Engineer: The target is a DUF5018 domain-containing protein from Bacteroides: MRNMKKYIYLFIMLVCIMSSCTRPEDGLVIPPSINANLTRFRVYQNQNIYFDATIDQEAHTVSLTIPEGIDKTTIRPEIIVSEGAVVTPASGAMQDFTNPVEYTVVSPNGETTNVYTVTVNY

The starting minibinder is: DDFSYRFPFMQRMNDRESFNNILQMVRQYGEEEVLRRGRQIKDPAFRRRFLRLFRRARRYLRRLAQ

Predicted structure:
Amino acid sequence: MRNMKKYIYLFIMLVCIMSSCTRPEDGLVIPPSINANLTRFRVYQNQNIYFDATIDQEAHTVSLTIPEGIDKTTIRPEIIVSEGAVVTPASGAMQDFTNPVEYTVVSPNGETTNVYTVTVNY
Amino acid sequence: DDFSYRFPFMQRMNDRESFNNILQMVRQYGEEEVLRRGRQIKDPAFRRRFLRLFRRARRYLRRLAQ
Repeated sequence: MRNMKKYIYLFIMLVCIMSSCTRPEDGLVIPPSINANLTRFRVYQNQNIYFDATIDQEAHTVSLTIPEGIDKTTIRPEIIVSEGAVVTPASGAMQDFTNPVEYTVVSPNGETTNVYTVTVNY
Repeated sequence: DDFSYRFPFMQRMNDRESFNNILQMVRQYGEEEVLRRGRQIKDPAFRRRFLRLFRRARRYLRRLAQ
């Protein structure tokens, strides 16, 4: 009985928190974000095999090593950025990585711009 | 074309990641083009999921514009 009263209060608190914040149909709650981070740079070899880059968020550098069987002159990377941000060149756009390529991420409010330098090596 | 490579990526994404991808597509290509391309998806299950997430993304962006 004593422990059940404690758990009832905890359960009510959890339900209230979830009711106020988690309804996908009423709109996704995406806080206004000044973040303009590149969080994934991925190159697929096929449907099941992929290579993820190492990202340095302080230096804004992206480094990826791929096997020589992948042509680095025609890469279409899967790119994920901060929620609501936009990356240019776009995710899936073909790029030639013979030399490093700059990717520009703009925050949802348009006030933050981060430029990432992407290097792809064998 | 470059737009259509977004669809295979979304097949491997959860709904939150797919929603963010659609937000970017709408900001880059506009609502009308994203809707047009979404209606052309041949796989019915993927088309329904895409259009559901697109409508949420459109609502979100319209709320931000207020």

Analyst: All structures and outcomes here are computed, not measured.

Engineer: Do the binder substitutions Y5->T, F19->Y and Q28->H together weaken binding?

Analyst: Yes, they are predicted to. Originally, Y5 rests against target R76, F19 against target L28 and I30, and Q28 hydrogen-bonds to the target's V87 backbone. The variant cannot be placed reliably, so the cause is unclear.

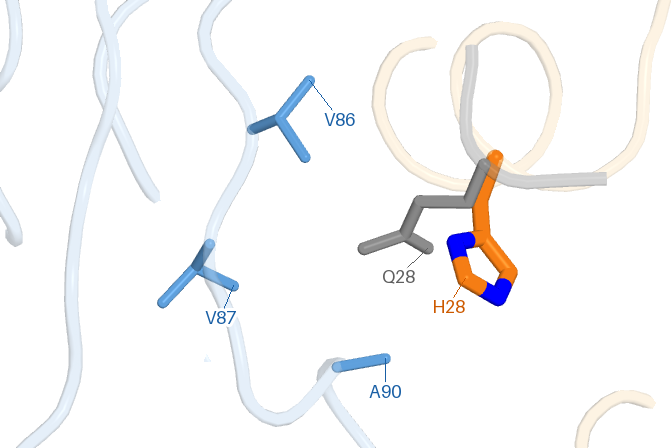
Q28->H near target V86, V87 and A90, with the old side chain gray, the new one orange and target residues blue. The close-ups each come from a single predicted structure, whose polar contacts are dashed; a bond that most other predictions lack is treated as absent in the text.

Engineer: So if I introduce P8->F, does binding go down?

Analyst: No, predicted binding goes up, and we keep it. Proline, in helix 1, has no stable contact, while phenylalanine lies against target Y44 and Q47 as the binder shifts. The ring probably covers surface that proline cannot reach.

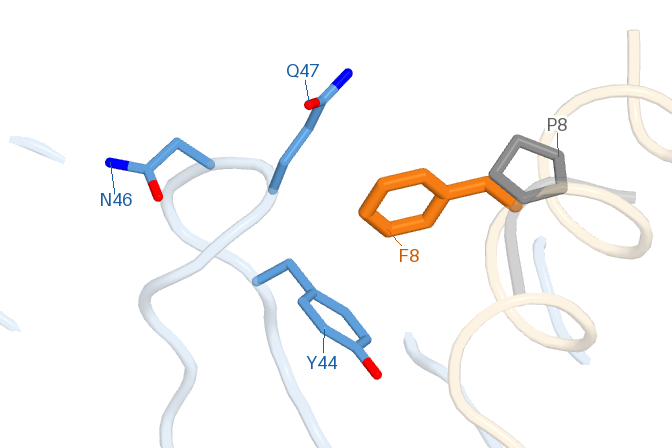
P8->F with target Y44, N46 and Q47.

Engineer: Identify the impact of Q24->N on binding strength.

Analyst: Computed strength increases, making this the best design so far. Glutamine, in helix 2, only grazes the target. Asparagine hydrogen-bonds to the backbone of target A85 and V87 and meets V86, so the shorter side chain seems to position its amide better.

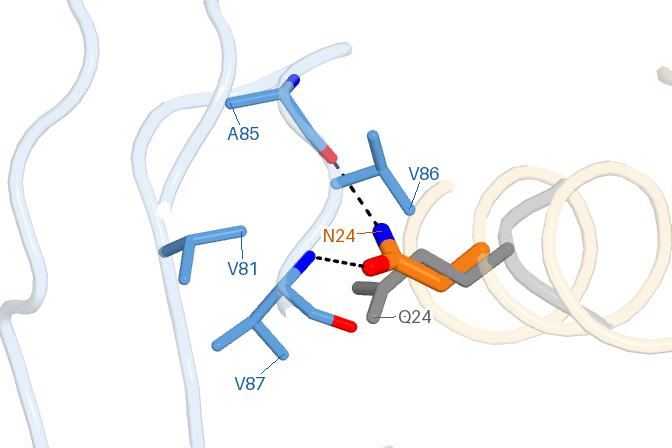
Q24->N with target V81, A85, V86 and V87.

Engineer: Explain what F9->M does to binding.

Analyst: It severely impairs predicted binding. F9, in helix 1, nestles among target Y44, P77, E78 and G92, and methionine leaves no dependable bound structure. A flexible chain probably cannot replace that flat ring.

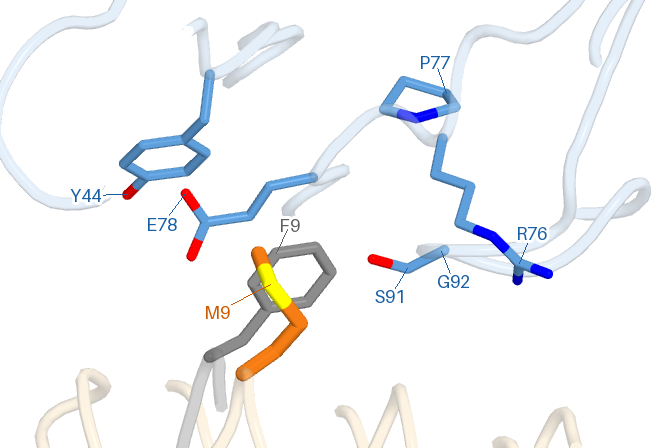
F9->M with target Y44, P77, E78 and G92.

Engineer: Does combining D2->E, F8->M and L23->I weaken binding?

Analyst: Yes, in the prediction. Position 2 trades its salt bridge with target R76 for contact with A93, position 8 loses target Y44 and Q47, and position 23 loses only faint contacts. Either of the first two losses could explain it.

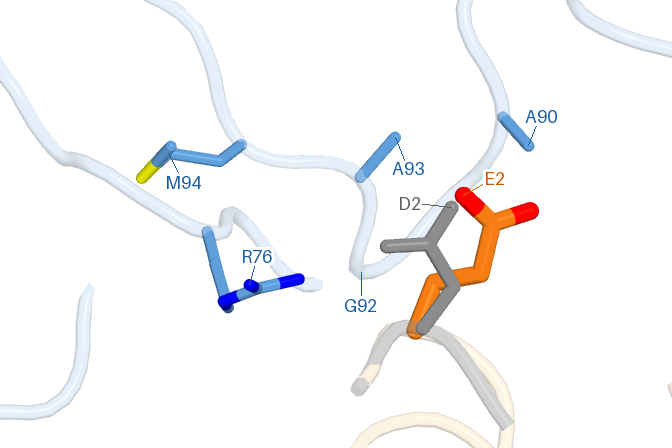
D2->E with target R76 and A93.

Engineer: If I introduce I22->A, does binding drop?

Analyst: No, it is expected to hold about steady. Neither side chain at this helix 2 position consistently reaches the target, and with no clear gain, I22 stays.

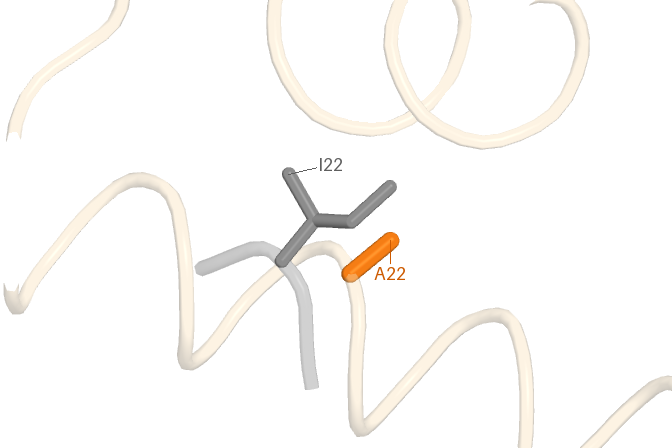
I22->A, with no target residue close enough to draw.

Engineer: Identify the impact of R12->Y, N20->R and Y29->L.

Analyst: Modelled binding strength decreases sharply, and the binder's placement becomes uncertain. Beforehand, R12 and N20 hydrogen-bond to the target backbone at Q47 and G84 respectively, while Y29 just brushes target A90. Disrupting those bonds may be responsible, but this step cannot separate the substitutions.

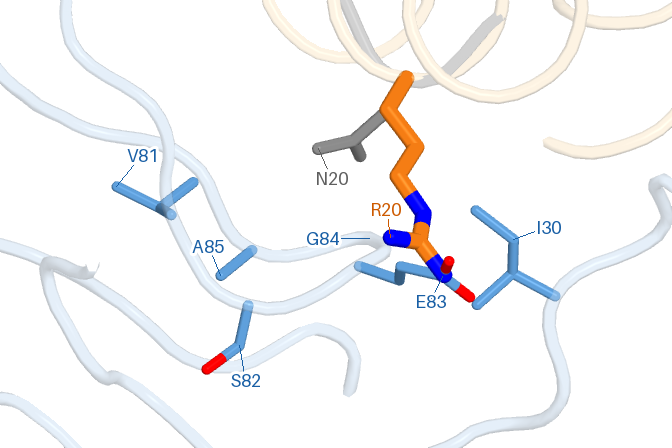
N20->R laid onto the earlier pose, with target V81, E83 and G84.

Engineer: Explain what R6->Y, F8->N and R56->Y do together.

Analyst: They greatly impair predicted binding, leaving no trustworthy complex. In the best design so far, R6 bonds to the target's S91 backbone, F8 covers target Y44 and Q47, and R56 skims target E25 and L28. Losing the F8 ring plausibly contributes.

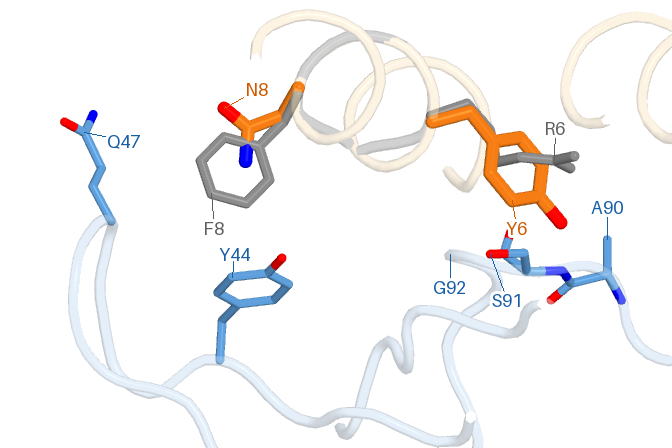
R6->Y and F8->N laid onto the earlier pose, with target Y44, Q47 and S91.

Engineer: Does D2->P weaken binding?

Analyst: Yes, the predicted loss is large. Aspartate, at the start of helix 1, forms a salt bridge with target R76, whereas uncharged proline holds no lasting contact. That suggests the charge pair matters, though proline could also alter the helix's start.

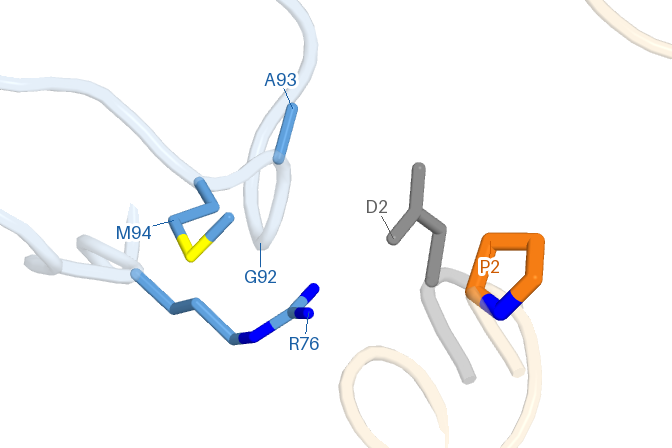
D2->P with target R76, G92 and A93.

Engineer: So if I introduce Y5->T, F19->R and R56->A, does binding go down?

Analyst: No, computed binding stays about level, and the set is not adopted. T5 keeps target R76 and adds G92. Position 19 exchanges target L28 and I30 for a salt bridge with E83, and position 56 loses marginal contacts. Binder N24 also loses its bond to target V87, so gains and losses may cancel.

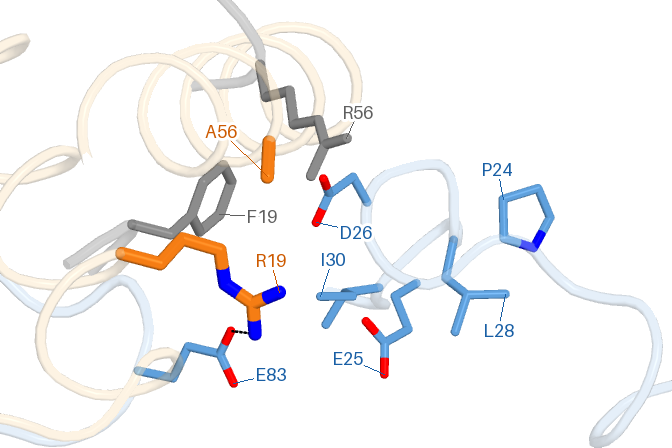
F19->R and R56->A with target E25, L28, I30 and E83.

Engineer: Identify the impact of Y5->F.

Analyst: Predicted binding strength decreases. Both rings lean on target R76, so the local contacts do not explain it. Elsewhere, binder R16 loses its salt bridge with target E83 and binder F19 leaves target L28 and I30, although binder E17 pairs with target R40.

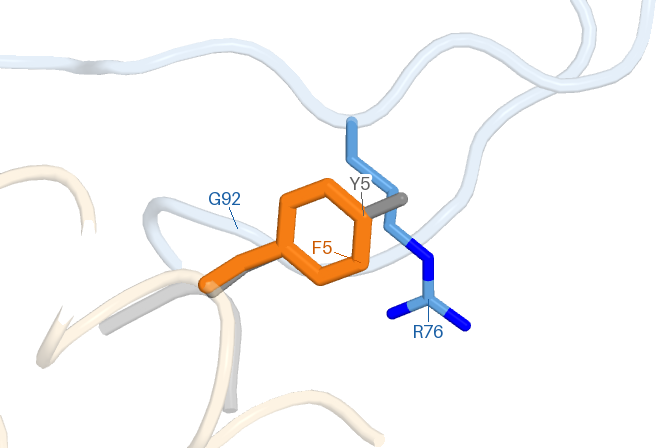
Y5->F with target R76 and G92.

Engineer: Explain what N21->M, R27->A and Q28->H do to binding.

Analyst: They enhance it in the model, and all three helix 2 substitutions carry forward. M21 newly grazes target I79 and S91. A27 gives up a bond to target G84 but stays against V86. H28 retains the bond to the target's V87 backbone and the A90 contact, adding V86 and T88. Its ring may suit this strand, but no substitution can be credited alone.

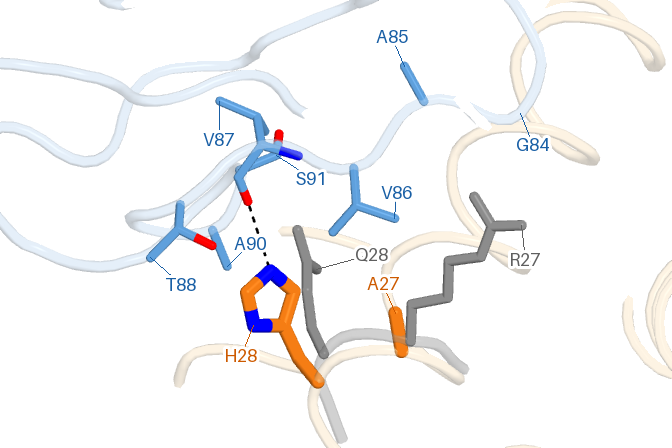
Q28->H and R27->A with target G84, V86, V87, T88 and A90.

Engineer: Does Y5->T by itself weaken binding?

Analyst: No, it strengthens predicted binding and joins the best design so far. Tyrosine touches target R76, while threonine touches both R76 and G92, perhaps fitting closer because it is smaller. Its companions in earlier steps, or the different background, may have hidden the benefit.

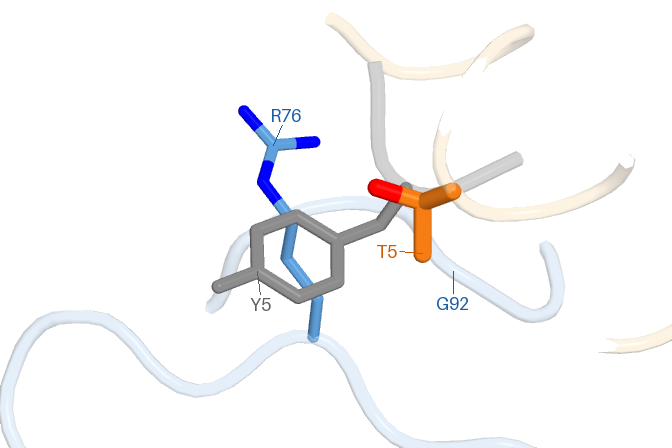
Y5->T with target R76 and G92.

Engineer: If I introduce T5->W, M21->A and H28->M, does binding go down?

Analyst: Yes, it is predicted to drop steeply, with no reliable bound arrangement. Tryptophan may crowd target R76 and G92, and methionine lacks histidine's ability to donate a hydrogen bond to target V87. M21 has only light contacts to lose, but the individual effects are unresolved.

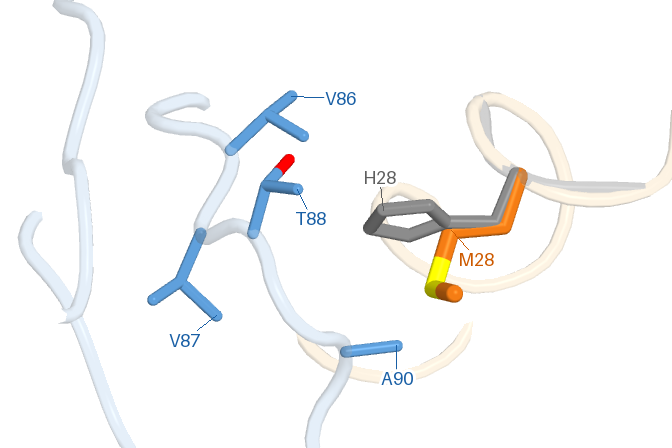
H28->M laid onto the earlier pose, with target V86, V87, T88 and A90.

Engineer: Identify the impact of N24->Q.

Analyst: Computed binding strength falls greatly. The backbone bonds to target A85 and V87 give way to glancing contacts, and the binder shifts. With the same amide on both residues, one extra methylene appears to spoil the geometry.

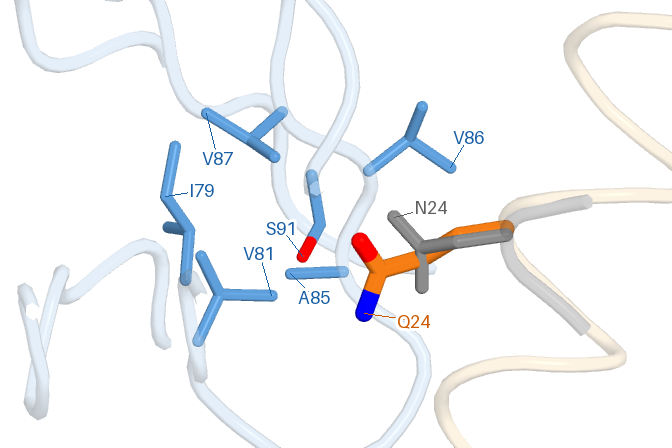
N24->Q with target V81, A85, V86 and V87.

Engineer: Explain what F8->L does to binding.

Analyst: It impairs modelled binding. Leucine fails to hold target Y44 and Q47, and the binder moves. Being hydrophobic seems insufficient here without the ring's reach and flat face.

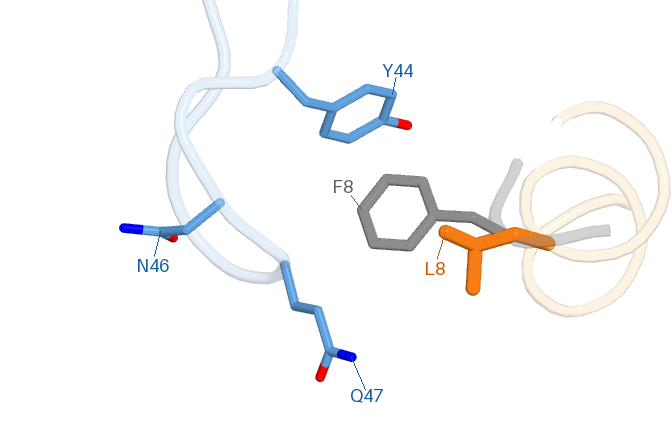
F8->L with target Y44, N46 and Q47.

Engineer: Does R6->L weaken binding?

Analyst: No, it is predicted to strengthen it, and we keep it. Arginine hydrogen-bonds to the backbone of target S91, whereas leucine sits against that residue. A compact nonpolar contact may be worth more here than a bond that ties down a long, charged side chain.

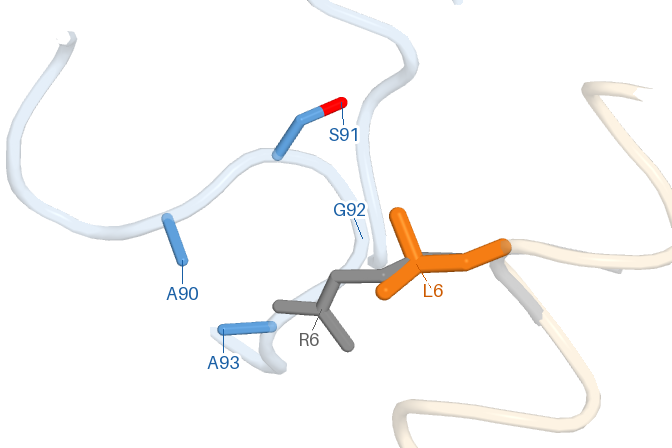
R6->L with target A90, S91 and G92.

Engineer: So if I introduce F19->W, does binding go down?

Analyst: No, it holds roughly steady in the prediction, so F19 stays. Phenylalanine has no persistent contact in this design. Tryptophan reaches target E83 as the binder shifts, with no evident benefit.

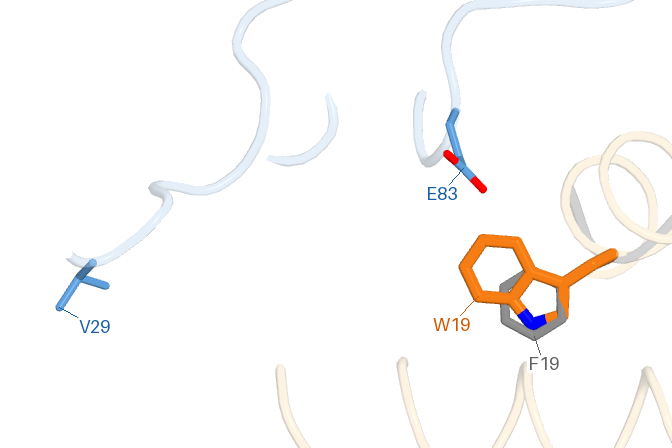
F19->W with target V29 and E83.

Engineer: Which design is best overall?

Analyst: The one carrying Y5->T, R6->L, P8->F, N21->M, Q24->N, R27->A and Q28->H. It is predicted to bind far better than the start, with a confidently modelled interface: DDFSTLFFFMQRMNDRESFNMILNMVAHYGEEEVLRRGRQIKDPAFRRRFLRLFRRARRYLRRLAQ

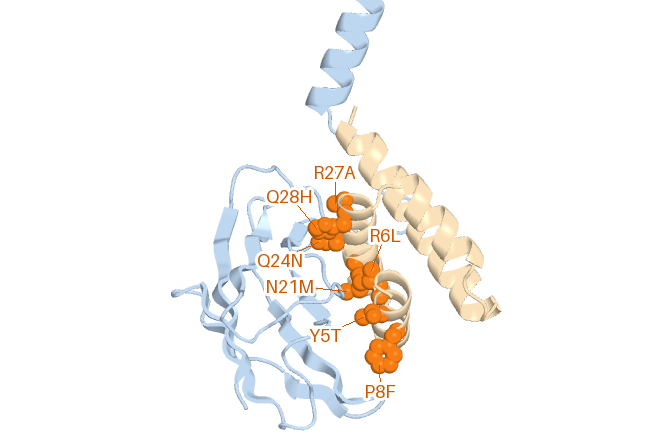
The final complex, with the target pale blue, the binder pale orange and side chains that differ from the start as orange spheres.

Engineer: What does this target want from a binder?

Analyst: On binder helix 1, the predictions favor phenylalanines at 8 and 9 around target Y44, aspartate at 2 pairing with target R76, a small threonine at 5 beside target G92, and leucine at 6 against target S91.

On helix 2, they favor hydrogen bonds to the target backbone, most clearly from the short amide of N24. Binder N20 and H28 make such bonds too, though neither is tested alone, and binder R16 and E17 pair with target E83 and R40. Binder positions 19 and 22 look more tolerant.

The predictions argue against replacing the rings at 8 or 9 with aliphatic chains, putting proline at 2 or phenylalanine at 5, and lengthening the amide at 24.